The nanobody covered a surface of a DUF1653 domain-containing protein from Pseudomonadota that ran from an acidic helix near the N-terminus to a proline-rich pair of strands and the loop joining them. All structures and binding changes described here were computational predictions rather than observations.

Target sequence: MLSNVPAASAESTPEIEAFRPGVYRHYKGNCYLALGIARADETNEPVVVYTRLYPREGLPMSTRLLRIWNEPVMTESGPVPRFTYIGHTTPAA

Starting nanobody (VHH): QVQLQESGGGLVQPGGSLRLSCAASGSISLIFWMGWYRQAPGKQREQVATILRSGRIVYADSVKGRFTISRDNAKNTVYLQMNSLKPEDTAVYYCNARVALRSGPRENSWGQGTQVTVSS

Structure prediction before any mutation:
């Protein structure tokens, strides 16, 4: 059992391999473009780099830990994806 | 592409026990969470128990202390041990999983359901 698996590793995990850049819908309804995964220098953890696709003041680009990106939001009706891929980016060749 | 196979439902008297199983198969890259929902006639489907990839578990308040969810990662299988069953637990129980496929989109998959009936 690996109770001490380093959470800070950014390399070659199933979560990184399963990630797809593109348009996502947040569970509250707004859409975001996920550009890709970066390594956070301070922690060596993978983060999703994304930008909102709706108008709002302030910086439009954000990061979020990949682990949290993939976690459900627990509601009274059960788990819902925090982000759902909807695939509206230009297809990669 | 993902199939969820449920088993273990049946008829039981109040106070009895049942154990449900759900095995996931197919072209799965990883499972983000698995769990159980139930739907009684005339009611909306409700969450019962969920186990996340991290191992964190969330139960509905109505089943806490009576139901236990567990997982066998080698078999991609979750279990629901249901103890101290009450007539209000009568419902069709559905397995649910959110998965990343080896090739293709993520899926939120459902089993066909298994009937649990608690009556005297």
């Amino acid at each position: 059992m690996l109770s001490n698996v380093p959470a800070a590793s950014a390399e070659s995990t199933p979560e990184i391999e399963a990630f797809r850049p593109g348009v996502y819908r947040h569970y509250k309804g707004n859409c975001y473009l996920a550009l890709g995964i970066a390594r956070a220098d301070e922690t060596n953890e993978p983060v999703v780099v994304y930008t909102r696709l709706y108008p709002r003041e302030g910086l439009p680009m954000s990061t979020r830990l990949l682990r949290i990106w993939n976690e459900p939001v627990m509601t009274e009706s059960g788990p819902v994806p925090r982000f759902t891929y909807i695939g509206h980016t230009t297809p990669a060749a | 592409q993902v199939q969820l196979q449920e088993s273990g439902g049946g008829l039981v008297q109040p106070g009895g026990s049942l154990r449900l199983s759900c095995a996931a198969s197919g072209s799965i890259s990883l499972i983000f969470w698995m769990g159980w929902y139930r739907q009684a006639p005339g009611k909306q489907r409700e969450q019962v128990a969920t186990i996340l990839r991290s191992g964190r578990i969330v139960y509905a308040d109505s089943v806490k202390g009576r139901f236990t969810i567990s997982r066998d990662n080698a078999k991609n299988t979750v279990y629901l041990q249901m103890n101290s069953l009450k007539p209000e637990d009568t419902a069709v129980y559905y397995c649910n999983a959110r998965v990343a496929l080896r090739s293709g989109p993520r899926e939120n998959s459902w089993g066909q359901g298994t009937q649990v009936t608690v009556s005297s």

Numbering was sequential along each chain, not by an antibody scheme. Each round mutated the template, the best design so far, and was compared with it.

In round 1, W33Y/R53L scored below the template. Trp33 in CDR1 had rested against target Pro72, Pro79, Val80 and Pro81, while Arg53 in CDR2 had formed a salt bridge with target Glu15. The variant could not be placed reliably, so the effects of the smaller ring and lost charge remained unresolved.

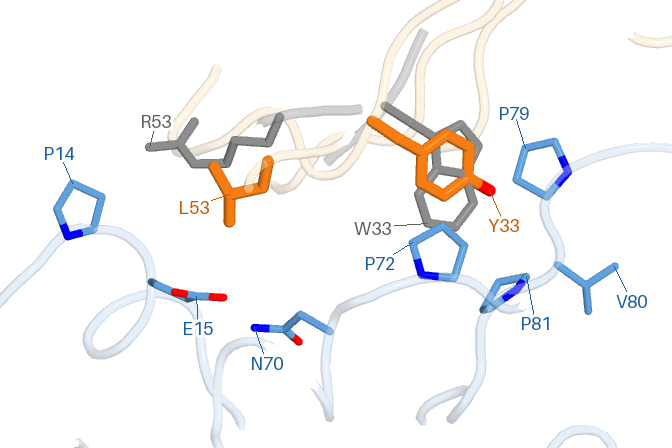
W33Y/R53L near target Glu15, Pro72, Pro79 and Pro81, with old side chains gray, new ones orange and target residues blue. The close-ups each come from a single predicted structure, whose polar contacts are dashed; the text goes by what most predictions agree on, which may be fewer bonds.

Round 2, W33L/L52M/R53H, was predicted to impair binding severely. It removed the same ring and arginine and also replaced Leu52, which had touched target Pro72. Again, no dependable model of the complex emerged.

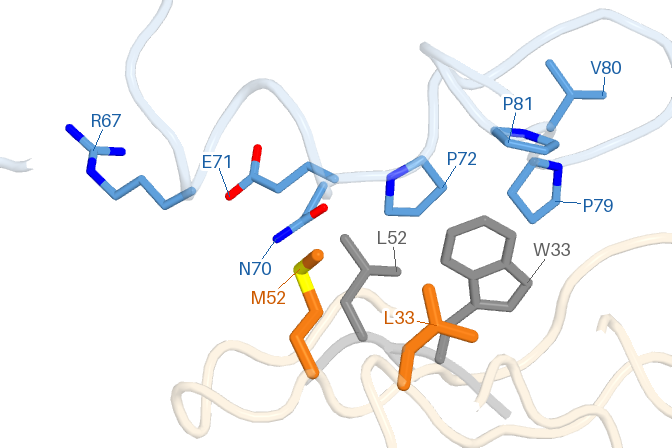
W33L/L52M beside target Pro72, Pro79, Val80 and Pro81.

L52Q/V58Y/S103N, in round 3, was predicted to improve binding and became the template. In CDR2, Gln52 still met target Pro72, and Tyr58 replaced valine against target Met74, plausibly offering the methionine a broader surface. Framework Tyr37 gained contact with target Gly78, whereas CDR3 position 103 made no lasting contact before or after.

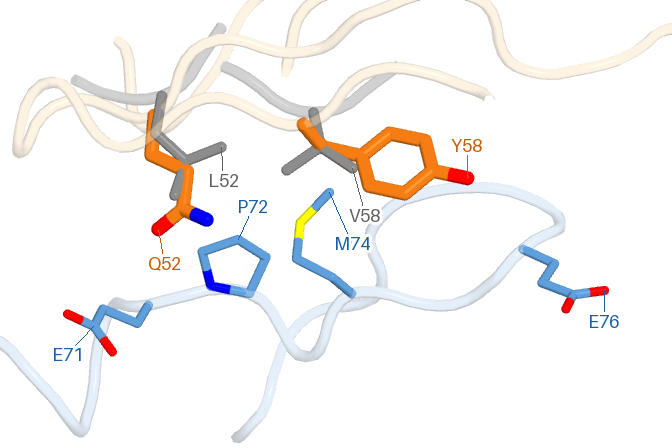
L52Q/V58Y with target Pro72 and Met74.

In round 4, R53K/P105W scored far below the template. Lysine preserved the charge that had paired with target Glu15, but with shorter reach, and tryptophan added bulk in CDR3 where proline had grazed target Arg20. The binding mode was too uncertain to implicate either.

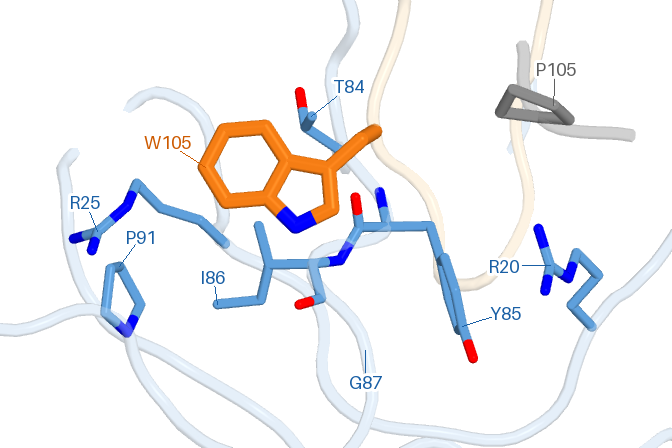
P105W near target Arg20 and Tyr85, with the variant laid onto the earlier design's pose.

Round 5, S29L/I57M/R106P, was predicted to strengthen binding and was carried forward. In CDR1, Ser29 had only skimmed target Pro14 and Ala18, whereas leucine settled against Glu17 and Ala18, probably covering more of the helix. Pro106 in CDR3 gave up arginine's hydrogen bond to target Asn70 and lay loosely by Arg20 and Tyr85. Binder Tyr37 gained a hydrogen bond to the target Ser77 backbone, while position 57 stayed clear of the interface.

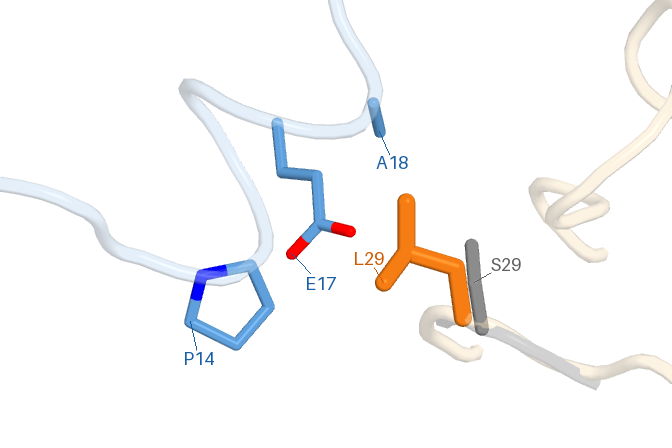
S29L beside target Pro14, Glu17 and Ala18.

For round 6, W33F/R98Y/P105D, the prediction was much weaker binding. Phe33 retained only target Pro72 from the tryptophan's patch, while Tyr98 in CDR3 met Pro81 as arginine had. Asp105 formed a salt bridge with target Arg20, but hydrogen bonds from binder Tyr37 to target Ser77 and from the Gly104 backbone to Arg20 disappeared. The new ion pair apparently could not offset these losses.

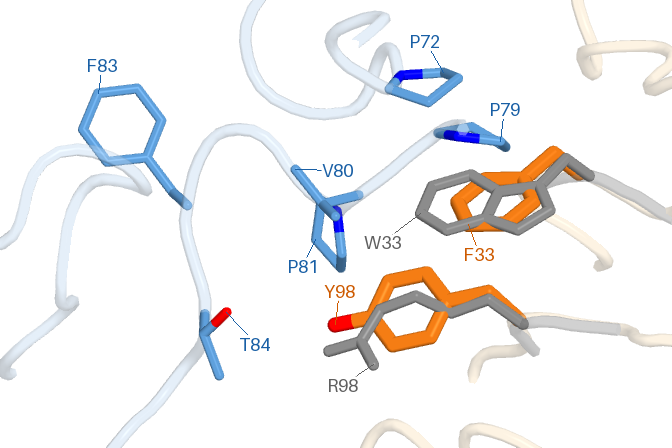
W33F/R98Y with target Pro72, Pro79, Val80 and Pro81.

Q52L/R98Y scored above the template in round 7 and replaced it. The restored Leu52 met target Pro72 and Tyr98 met Pro81, the same partners as before, though a nonpolar chain and an aromatic ring probably suited these prolines better. Binder Thr50 gained contact with target Pro79, and Pro105 and Pro106 closed onto target Tyr85. Neither mutation was tested alone, but the result suggested that R98Y had not driven the preceding loss.

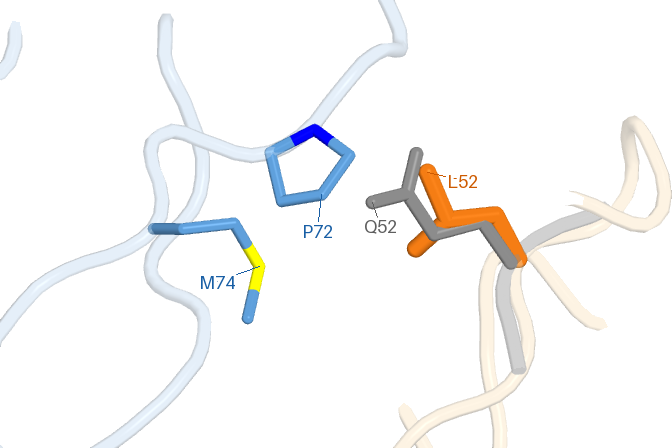
Q52L near target Pro72 and Met74.

In round 8, L30D/Y58T was predicted to weaken binding sharply. Leu30 in CDR1 had spanned target Pro14, Glu15 and Ala18; aspartate kept only Pro14, perhaps repelled by the acidic helix. Thr58 still reached target Met74, with a smaller side chain, and binder Pro106 lost target Tyr85.

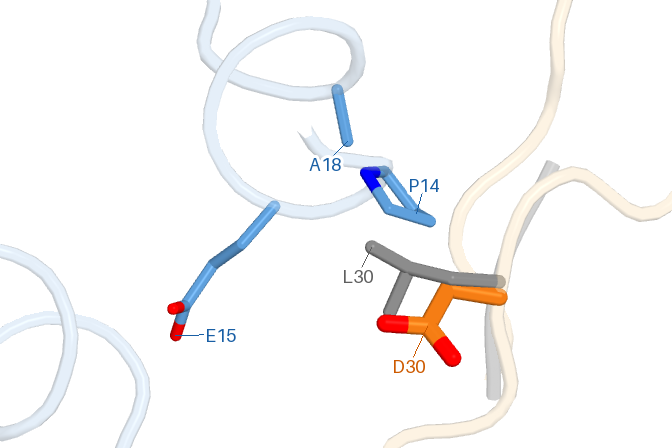
L30D beside target Pro14, Glu15 and Ala18.

Round 9, L30M/F32M/R102A, scored about level with the template, which was retained. Met30 held target Pro14 and Glu15 but not Ala18, and Met32 replaced phenylalanine against target Asn70. Ala102 in CDR3 dropped a marginal contact with target Glu17, and binder Pro106 left Tyr85. Methionine thus seemed an adequate nonpolar substitute at both CDR1 positions.

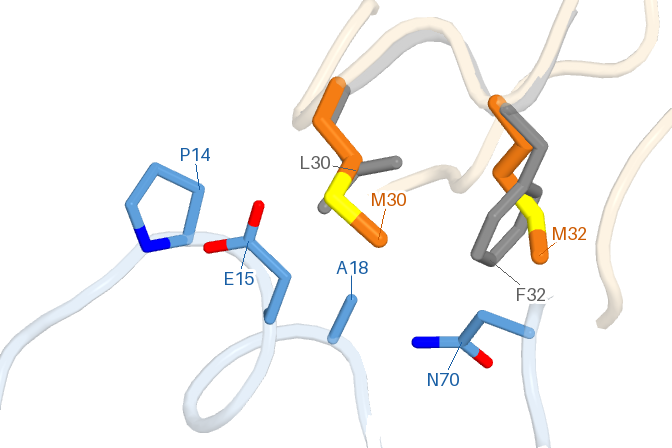
L30M/F32M with target Pro14, Glu15, Ala18 and Asn70.

L30V/F32L/W33L, in round 10, scored far below the template. Val30 no longer held the target helix, although Leu32 maintained contact with target Asn70. Leu33 reached target Pro72 and Pro79 but not Val80 or Pro81, and binder Tyr37 lost its hydrogen bond. Hydrophobicity without sufficient size appeared inadequate.

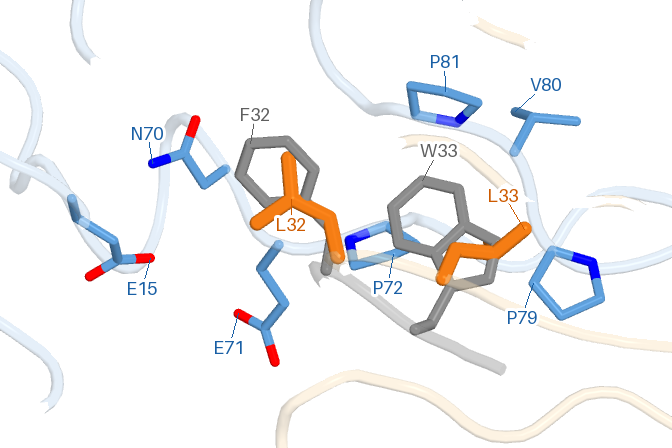
W33L/F32L near target Asn70, Pro72, Pro79 and Pro81.

In round 11, Y58R/G104S/P105V was predicted to impair binding. Arg58 remained against target Met74, but Ser104 lost glycine's backbone hydrogen bond to target Arg20. Val105 contacted target Arg20 and Tyr85, and binder Leu29 gained Pro14, while Leu30 lost Ala18 and Pro106 lost Tyr85. Replacing glycine and proline may have altered the shape of CDR3.

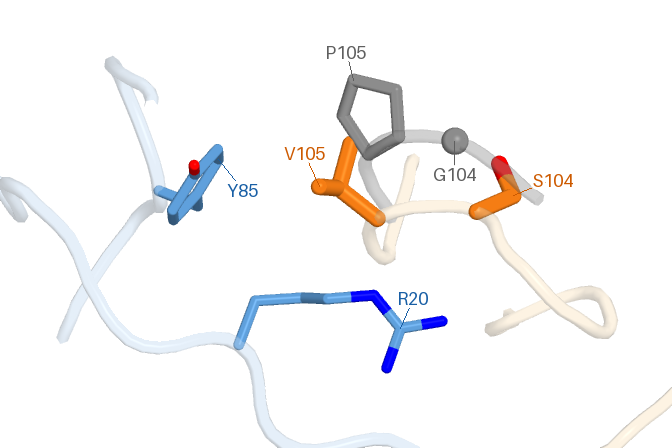
P105V/G104S beside target Arg20 and Tyr85.

Weaker binding was predicted for L30M/T50M/G104D in round 12. Met30 preserved leucine's helix contacts, Met50 in CDR2 stayed against target Pro79, and Asp104 kept the backbone hydrogen bond to target Arg20. Beyond binder Pro106 leaving target Tyr85, which had been tolerated in round 9, the contacts offered little explanation.

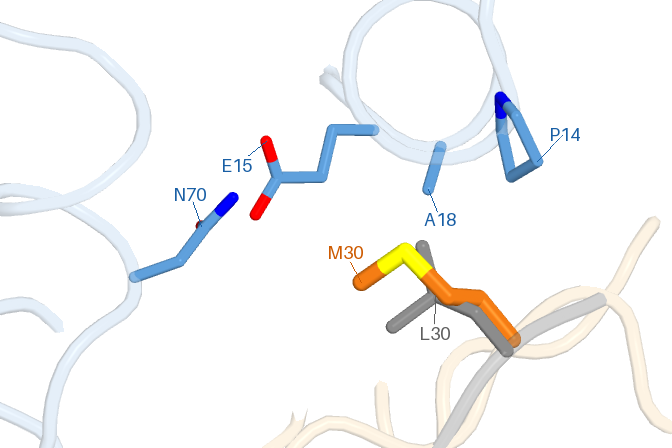
L30M with target Pro14, Glu15 and Ala18.

Round 13, L52I/R53Y, left predicted binding essentially unchanged, and the template stood. Ile52 added target Glu71 to the Pro72 contact, while Tyr53 lay against target Glu15 without arginine's salt bridge. That bridge therefore seemed dispensable, at least in this combination.

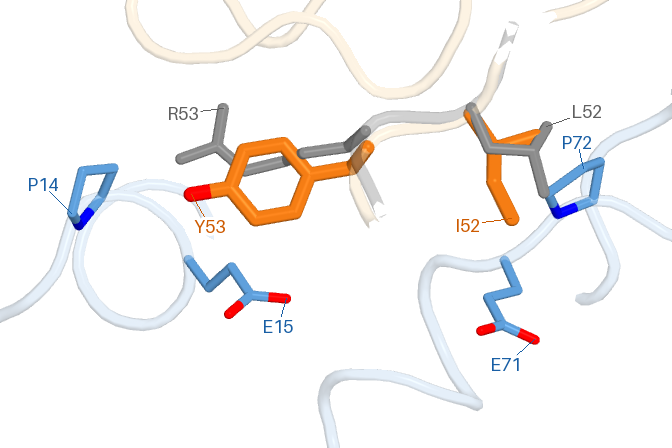
R53Y/L52I near target Glu15, Glu71 and Pro72.

L30V/F32M/A100N scored below the template in round 14. Val30 touched only target Pro14, Met32 kept Asn70, and Asn100 in CDR3 firmed up alanine's faint contact with target Ala18. Since F32M had been tolerated earlier, valine's short reach was a plausible cause, although Asn100 could not be excluded.

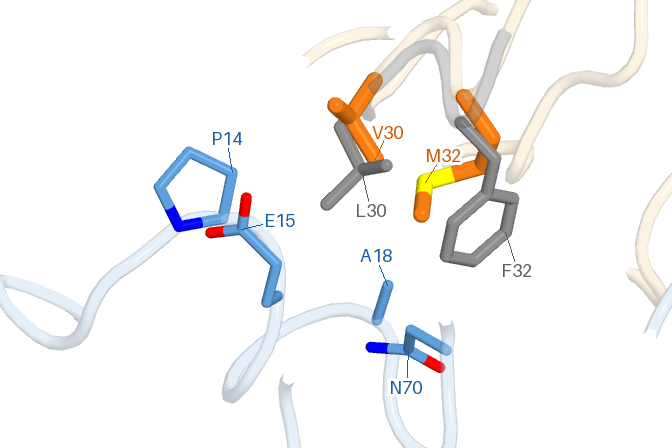
L30V/F32M with target Pro14, Glu15, Ala18 and Asn70.

In round 15, T50K/R53H was predicted to impair binding greatly. Lys50 met target Pro72 instead of Pro79, and His53 exchanged the salt bridge with target Glu15 for a hydrogen bond. Binder Tyr37, Asn108 and Trp110 now engaged target Pro79, while contacts with target Ala18, Ser77 and Gly78 were lost. The long, charged lysine may have displaced the target's strands.

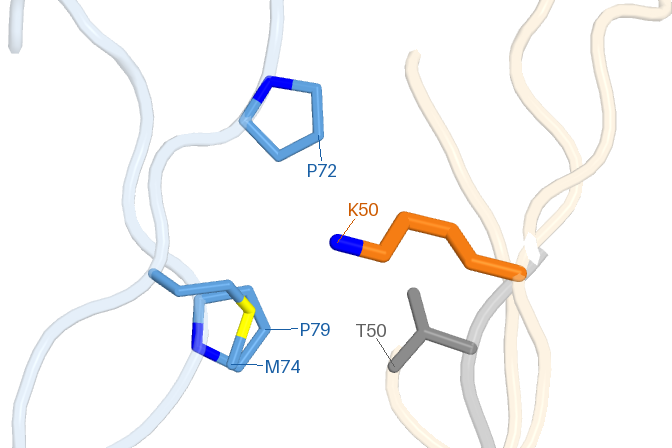
T50K beside target Pro72, Met74 and Pro79.

Round 16, Y98K/G104F/P105R, scored far below the template. Lys98 only brushed target Pro81, and Phe104 and Arg105 merely grazed target Arg20, with the backbone hydrogen bond gone. Both binder positions 105 and 106 left target Tyr85, Trp33 lost Val80, and Tyr37 lost its bond to Ser77. Added bulk and positive charge near the target arginine probably disrupted the fit.

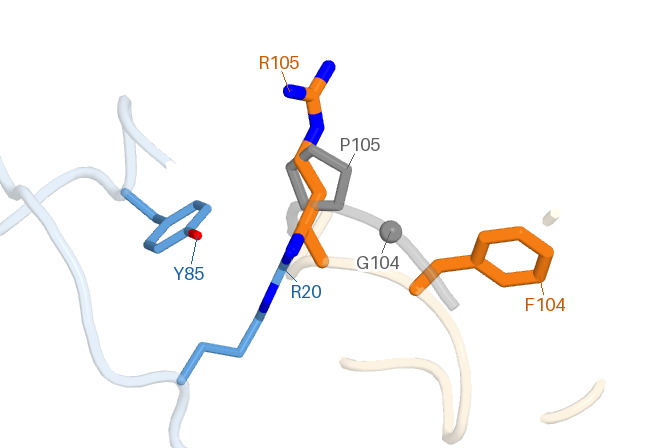
G104F/P105R near target Arg20 and Tyr85.

L30Y/Y98V/G104A, in round 17, was predicted to weaken binding substantially. Tyr30 kept target Pro14 and Glu15 but lost Ala18, Val98 fell short of Pro81, and Ala104 lacked the hydrogen bond to Arg20. Binder Arg102 gained a salt bridge with target Glu17, which apparently did not compensate, especially as Tyr37 lost its bond to Ser77 and Pro105 left Tyr85.

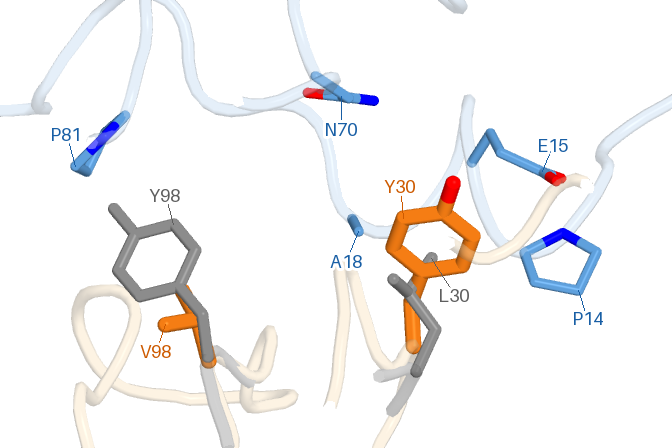
L30Y/Y98V with target Pro14, Glu15, Ala18 and Pro81.

The best design was the round 7 template, carrying S29L/I57M/V58Y/R98Y/S103N/R106P. It scored far above the starting nanobody, and its interface was modelled with confidence.

Final sequence: QVQLQESGGGLVQPGGSLRLSCAASGSILLIFWMGWYRQAPGKQREQVATILRSGRMYYADSVKGRFTISRDNAKNTVYLQMNSLKPEDTAVYYCNAYVALRNGPPENSWGQGTQVTVSS

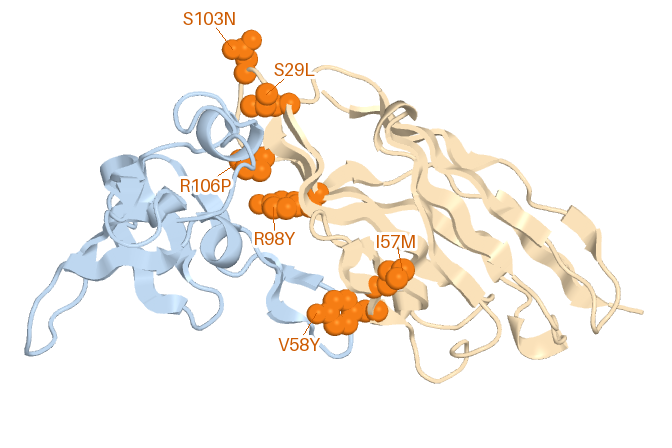
The final complex, with the target pale blue, the binder pale orange and side chains differing from the start as orange spheres.

Overall, the predictions favored broad, mostly nonpolar coverage of the target's strands: binder Trp33 across Pro72, Pro79, Val80 and Pro81, Tyr98 against Pro81, Tyr58 against Met74, leucine or isoleucine at 52 against Pro72, and a compact Thr50 at Pro79. On the target helix, they favored Leu29 and leucine or methionine at 30, with arginine or tyrosine at 53 facing Glu15. Phenylalanine or methionine at 32 suited target Asn70. Binder Gly104, Pro105 and Pro106 served target Arg20 and Tyr85, and Tyr37 hydrogen-bonded to the Ser77 backbone.

The predictions disfavored smaller residues at 33, short or acidic ones at 30, long ones at 50, lysine or valine at 98, and replacement of Gly104 or Pro105; new salt bridges did not rescue variants that lost contacts elsewhere. Because mutations were always combined, these preferences remained inferences about individual positions.